The target was the S1 motif domain of the ATP-dependent RNA helicase dhx8 from Dictyostelium discoideum. The site was a set of strands and adjoining loops with aromatic, small polar and charged side chains, and the binder was a 119-residue nanobody. All structures and outcomes described here were computed, and none should be taken as an experimental measurement.

Target sequence: YKIYDGKVSSINDYGCFVTLEGIAGRRDGLVHISQILSGRTKLNHPSDVVKRNQQVKVKILSVASSKISLSMK

Starting nanobody: QVQLVESGGGLVQAGGTLKLSCAASGSDSDFIVMAWYRQAPGKQRELVASIAFDGATYYADSVKGRFTISKDNAENTLYLRMNSLKPEDTAVYYCKAVPWDDDGDGHYWGQGTQVTVSS

Co-folded model of the target and the binder:
């Protein structure tokens, strides 16, 4: 899987949205909470691991009808 | 606009099973996430389970192994099968749908369905 740079644009209890960088136009995708790497800490909320505006690395899992699924794992 | 209608709640004894349904109606919409939340009296609403458009699921630790979230895309209906119910599961259960947009700011909530688990 190709790794992209992105920035966390919003954080919700079900996951976070990430704006992909280095791609023409603004492209956002969802990192579902199941796809956030928590290491040794139990993950109760994505904010336990990520912050708004944080630079992150993500993989594209799927693209369907302009919906983008991302993973941090 | 989208309307979410929950059903399937009720009174059940501990160890019992319930299946909640959330029917989405209104204009055609694809949801990026659908989820079940619950709120017990005097507590904050908490995420119980979620399912993303690609099928990824999440469960709160308190319900893992007992609850199953699923979605029927043909019926546009979200389900929560609840097995081995405990009195601690007593709450109003809410359906949430997050429509597709640039950053996921929009969402719809149902009015809730009461689940009461007696000992």
């Amino acid at each position: 899987y190709k790794i992209y740079d992105g920035k966390v644009s919003s954080i919700n209890d079900y996951g976070c949205f990430v704006t992909l960088e280095g791609i023409a136009g603004r492209r956002d995708g969802l990192v579902h909470i199941s796809q956030i790497l928590s290491g040794r800490t139990k993950l109760n909320h994505p904010s336990d691991v990520v912050k708004r505006n944080q630079q992150v690395k993500v993989k594209i899992l799927s693209v369907a009808s302009s919906k983008i699924s991302l993973s941090m794992k | 606009q989208v309307q979410l209608v929950e059903s399937g709640g009720g009174l059940v004894q501990a160890g019992g099973t319930l299946k909640l349904s959330c029917a989405a109606s209104g204009s055609d919409s694809d949801f990026i996430v659908m989820a079940w939340y619950r709120q017990a009296p005097g507590k904050q609403r908490e995420l119980v389970a979620s399912i993303a458009f690609d099928g990824a699921t999440y469960y709160a630790d308190s319900v893992k192994g007992r609850f199953t979230i699923s979605k029927d895309n043909a019926e546009n209906t979200l389900y929560l099968r609840m097995n081995s119910l405990k009195p601690e599961d007593t709450a109003v259960y809410y359906c949430k749908a997050v429509p597709w947009d640039d950053d996921g700011d929009g969402h719809y909530w149902g009015q809730g369905t009461q689940v009461t688990v007696s000992s």

Residues are numbered sequentially along each chain, not by an antibody scheme. In the starting model, the binder's CDR1 met target Y14, F17, L30 and K67, while CDR2 lay against target H32, I33 and K67 through S69. CDR3 reached target S10, Y14, S66 and K67, and the framework touched target D13. Each trial was made on the working design, the best so far, and compared with it.

## Trial 1: A52Y+F53E

A52Y+F53E gave a large predicted loss. In CDR2, A52 had rested against target H32, and F53 against target K67, I68 and S69. The variant could not be placed reliably on the target. Crowding by tyrosine, the exchange of a packing ring for a charge, or both may have been responsible.

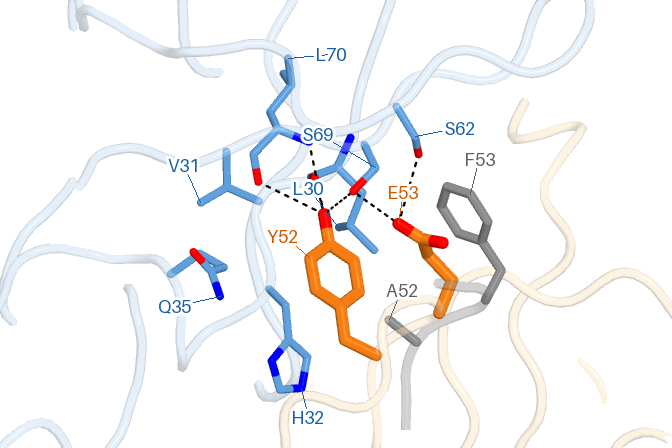
A52Y+F53E near target H32, S62 and S69, with old side chains in gray, new ones in orange and target residues in blue. These views use one predicted model apiece and draw its polar contacts as dashes; the text follows the consensus of the predictions, so the two can differ.

## Trial 2: D105L

D105L left predicted binding essentially unchanged. Neither aspartate nor leucine at this CDR3 position made lasting contact with the target, so the added hydrophobic surface apparently had nothing to cover. D105 stayed.

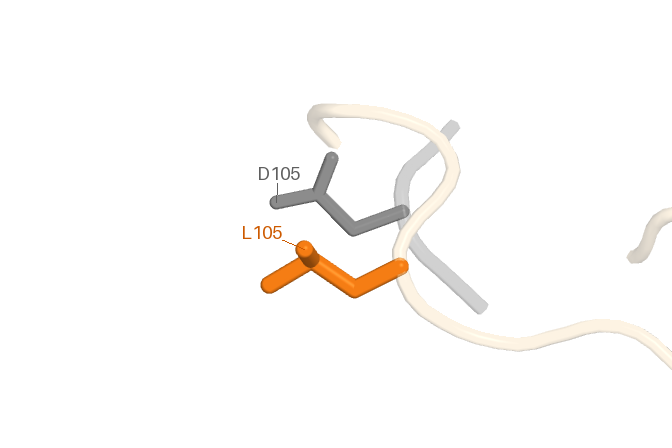
D105L, with no target residue near enough to be drawn.

## Trial 3: D30E

D30E was computed to be about neutral and was not adopted. D30 in CDR1 formed a salt bridge with target K67. Glutamate preserved it and also lay against the lysine, suggesting that either acid could serve.

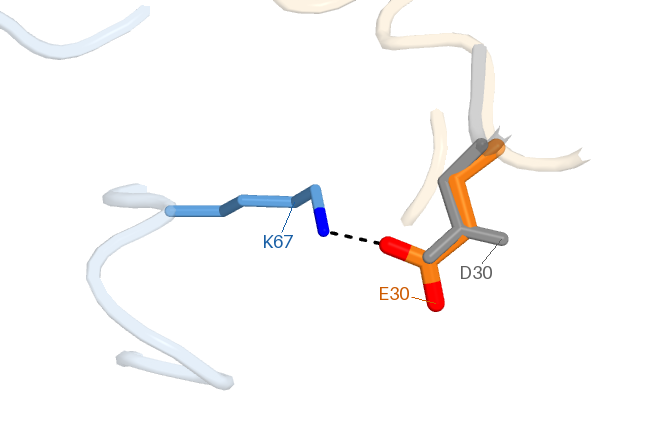
D30E beside target K67.

## Trial 4: Y58G

Y58G produced a large predicted gain and entered the working design. Y58 in CDR2 had packed against target I33, whereas glycine only grazed target H32. New contacts appeared elsewhere: binder L47 with target Y14, binder F53 with target A64, and binder W100 with target D28. Removing the ring may have let the whole nanobody settle more closely.

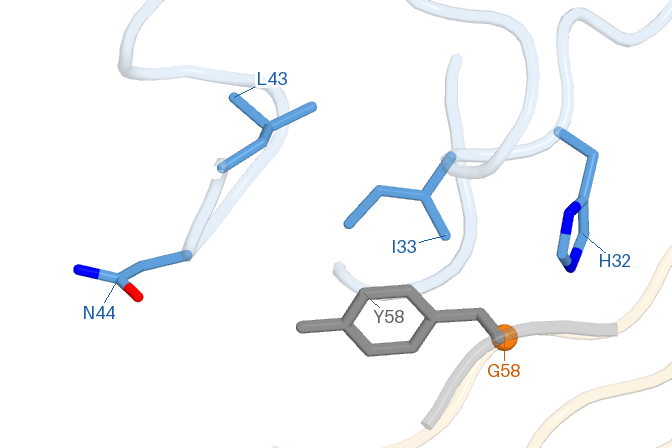
Y58G with target H32, I33, L43 and N44.

## Trial 5: D30E+F31W

D30E+F31W came out behind in the prediction. E30 kept the salt bridge to target K67, but W31 lost the marginal contact that F31 had made with that lysine. Binder W100 also came away from target F17 and D28. Since D30E alone had been neutral in the starting design, the bulkier tryptophan in CDR1 was the likelier cause.

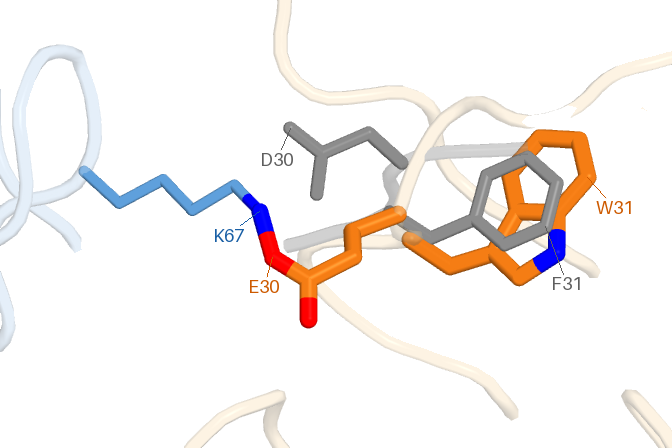
D30E+F31W beside target K67.

## Trial 6: A56S

With A56S, predicted binding was about the same. Alanine and serine at this CDR2 position both lay against target H32, and the hydroxyl found no hydrogen-bond partner on the target. The substitution was set aside.

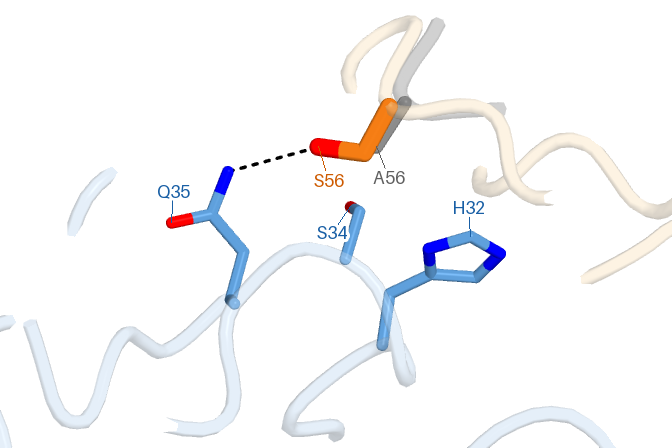
A56S near target H32, S34 and Q35.

## Trial 7: A56N+P99R

A56N+P99R was computed to be favorable, and both substitutions were carried forward. N56 retained the contact with target H32 and reached target Q35, packing against it and forming a hydrogen bond. Position 99 in CDR3 had no persistent target contact as proline or arginine, although neighboring W100 lost its packing and hydrogen bonds with target S66. The amide's longer reach offered a plausible explanation, but an indirect effect of R99 on the loop could not be excluded.

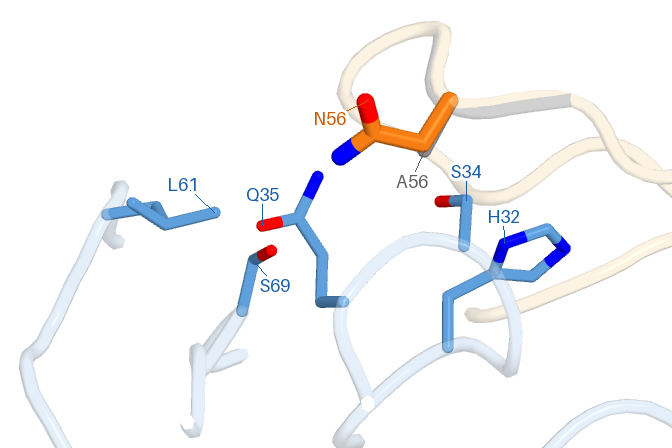
A56N with target H32, S34 and Q35.

## Trial 8: F31N+K96Y

The F31N+K96Y variant was predicted to bind more weakly. N31, like F31, only brushed target K67. In CDR3, Y96 packed against target Y14, which K96 had scarcely reached, and binder V33 gained contact with target L30. Binder D54, however, lost its hydrogen bond to target S62. The added packing thus brought no net benefit, and neither substitution could be singled out.

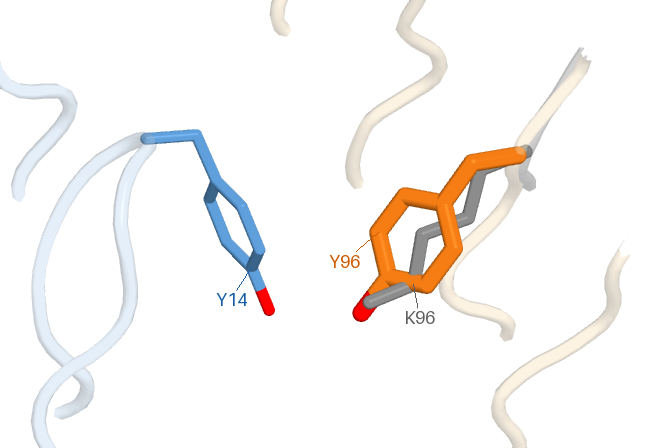
K96Y beside target Y14.

## Trial 9: S50R+F53L+N56G

S50R+F53L+N56G was computed to be strongly unfavorable. No dependable binding arrangement emerged after these changes to three CDR2 contacts: the hydrogen bond from S50 to target H32, the packing of F53 around target K67, and the hydrogen bond from N56 to target Q35. Arginine may have been too long for the serine's place, and glycine had no side chain to offer.

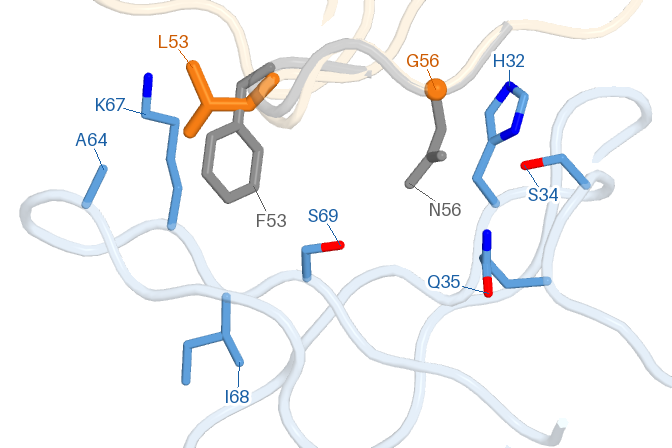
F53L+N56G laid onto the earlier design's pose, near target H32, Q35 and K67 through S69.

## Trial 10: I51H

I51H made no appreciable difference to predicted binding, and I51 was retained. Both side chains only skimmed target H32, suggesting that this CDR2 position contributed little directly.

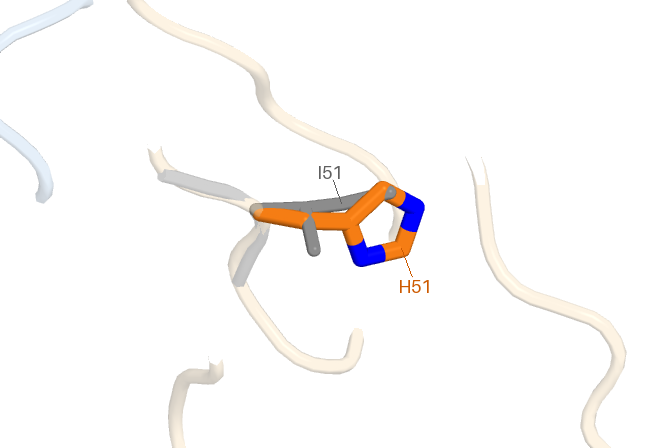
I51H, with no target residue within drawing range.

## Trial 11: F53L

F53L alone came out about level in the prediction and was not kept. Of the ring's four target partners, A64, K67, I68 and S69, leucine retained only K67. Binder D54 lost its hydrogen bonds to target S62 and S69, and binder D30 traded its salt bridge with target K67 for a backbone hydrogen bond. New packing of binder V33 on target L30 and binder D101 on target S66 may have compensated. Leucine alone therefore seemed insufficient to explain trial 9.

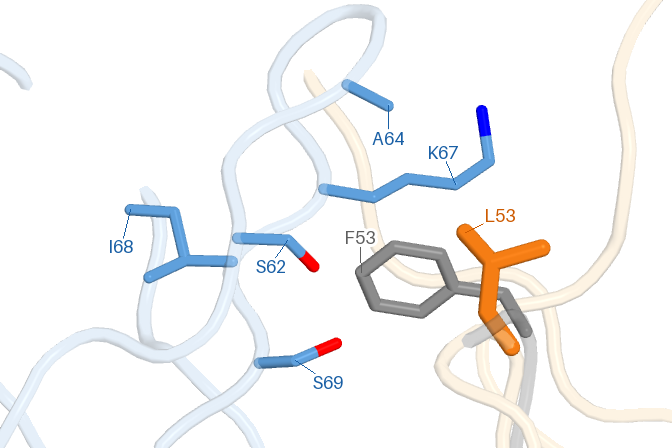
F53L with target A64, K67, I68 and S69.

## Trial 12: F31R+I32R+S50R

F31R+I32R+S50R sharply reduced predicted binding. The variant had no well-defined position on the target. Binder F31 had been peripheral, but I32 had packed against target F17, L30 and K67, and S50 had hydrogen-bonded to target H32. Long, positive side chains probably suited a hydrophobic patch beside a lysine poorly. S50R had also featured in trial 9, but was never tested alone.

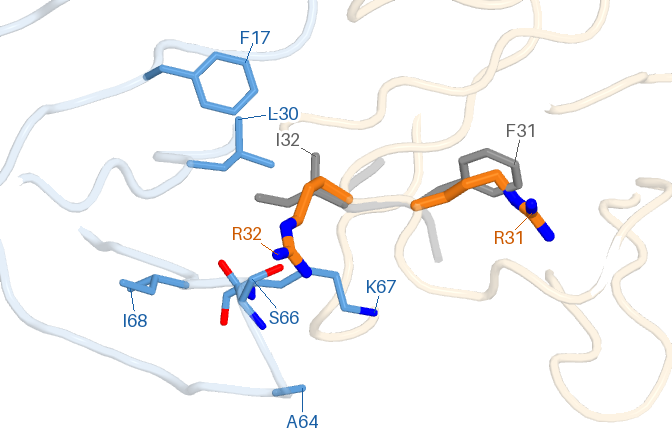
I32R+F31R laid onto the earlier design's pose, near target F17, L30 and K67.

## Trial 13: D30W+F53Q

D30W+F53Q fell far behind in the prediction. W30 lay against target S65 and K67 but could not form the salt bridge, and Q53 held none of the ring's contacts. Binder D54 again lost both hydrogen bonds. Giving up the charge pair and the hydrophobic packing together probably left this side of the site poorly anchored.

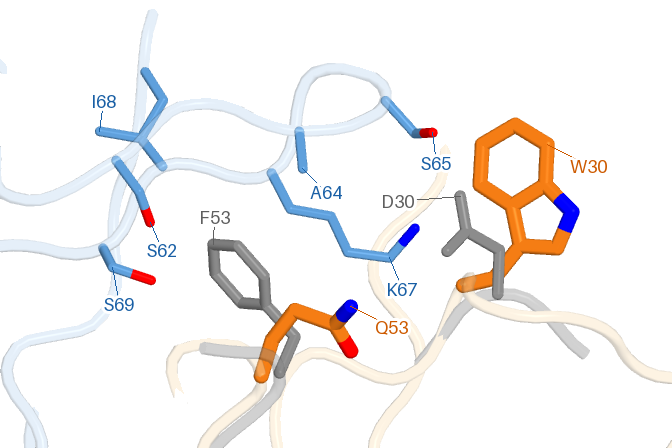
F53Q+D30W with target S62, A64, S65 and K67 through S69.

## Trial 14: D54L

D54L resulted in a predicted loss. The CDR2 aspartate had hydrogen-bonded to target S62 and S69, whereas leucine could only pack against them and target L61. Binder N56 also lost its hold on target Q35. The two serine hydroxyls appeared better served by a hydrogen-bond acceptor than by a hydrocarbon.

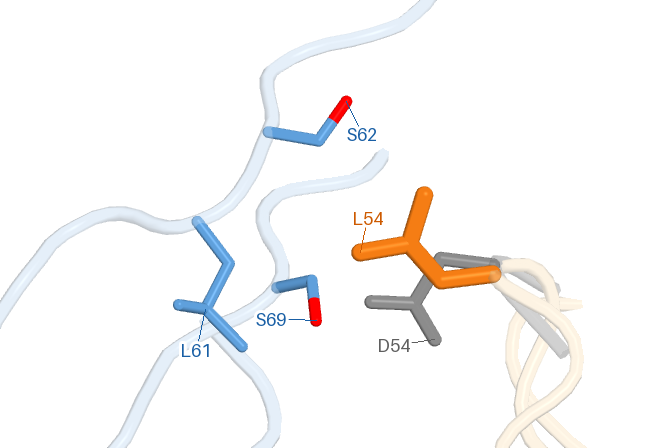
D54L with target L61, S62 and S69.

## Trial 15: V33L+A52D+H107D

Predicted binding was improved by V33L+A52D+H107D, and all three joined the working design. L33 in CDR1 kept valine's contact with target Y14 and extended to target L30. D52 lay against target H32, as alanine had, while D107 in CDR3 lost histidine's faint contact with target Y14. Fuller hydrophobic packing by leucine might have helped, but the three effects were not separated.

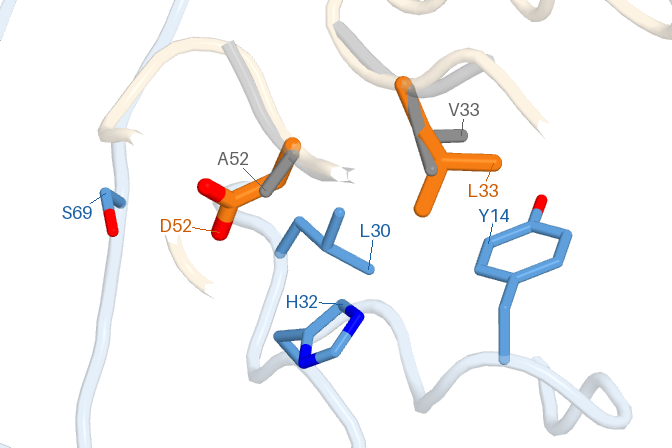
V33L+A52D with target Y14, L30, H32 and S69.

## Trial 16: L33F

The L33F variant was predicted to bind far more weakly. Leucine had fitted against target Y14 and L30, but with phenylalanine no convincing complex was obtained. A space that accepted valine and leucine was probably too tight for a rigid ring.

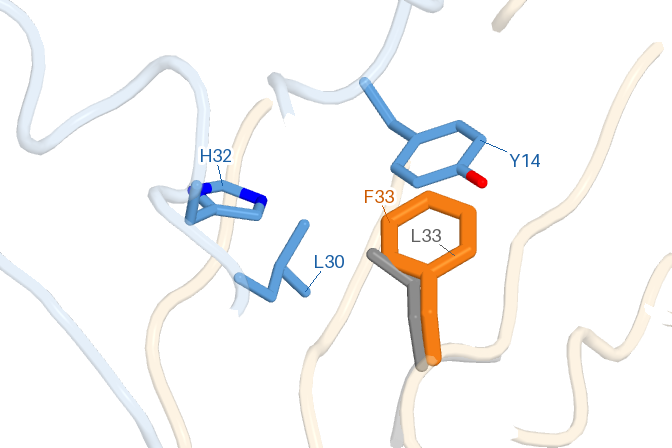
L33F near target Y14, L30 and H32.

## Trial 17: F31M+F53V

F31M+F53V brought a large predicted loss. M31 gained a backbone hydrogen bond to target K67, but V53 made only glancing contact with target S62, K67 and S69. Binder D54 lost its packing on target S69, and binder W100 its hydrogen bond to target D28. Valine may have been too short to replace the ring, although methionine could also have contributed.

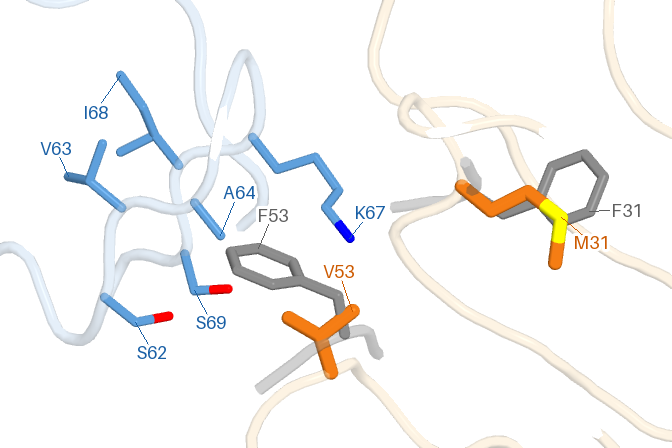
F53V+F31M with target S62, A64 and K67 through S69.

## What the predictions favor

The best design was that of trial 15, carrying V33L, A52D, A56N, Y58G, P99R and H107D. It came out far ahead of the start in the prediction, with a confidently modelled interface.

Final nanobody: QVQLVESGGGLVQAGGTLKLSCAASGSDSDFILMAWYRQAPGKQRELVASIDFDGNTGYADSVKGRFTISKDNAENTLYLRMNSLKPEDTAVYYCKAVRWDDDGDGDYWGQGTQVTVSS

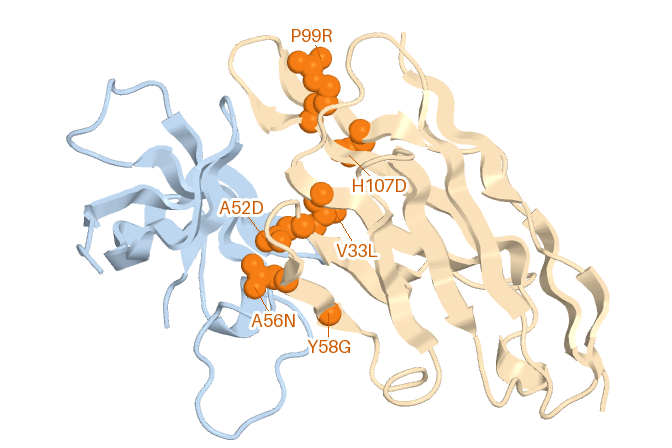
The whole final complex, with the target in pale blue, the binder in pale orange and side chains that differ from the start as orange spheres.

The predictions favored a hydrophobic core on target Y14, F17 and L30, supplied by binder I32, L33, L47, V98 and W100, with a medium aliphatic side chain at position 33. Around target K67 they favored an acid at binder position 30 and phenylalanine or leucine at 53. Polar contacts completed the interface: binder Y37 with target D13, S50 with target H32, D54 with target S62 and S69, N56 with target Q35, and W100 with target D28. Glycine in place of tyrosine at binder position 58 gave the clearest single gain.

The binder substitutions to avoid were phenylalanine at 33 and leucine at 54. Tested only in combinations, arginine at 32 or 50, tryptophan at 30, tyrosine at 52, polar or short side chains at 53, and every replacement of F31 also accompanied predicted losses. One possible repulsion remained untested, between binder K64 and target K42.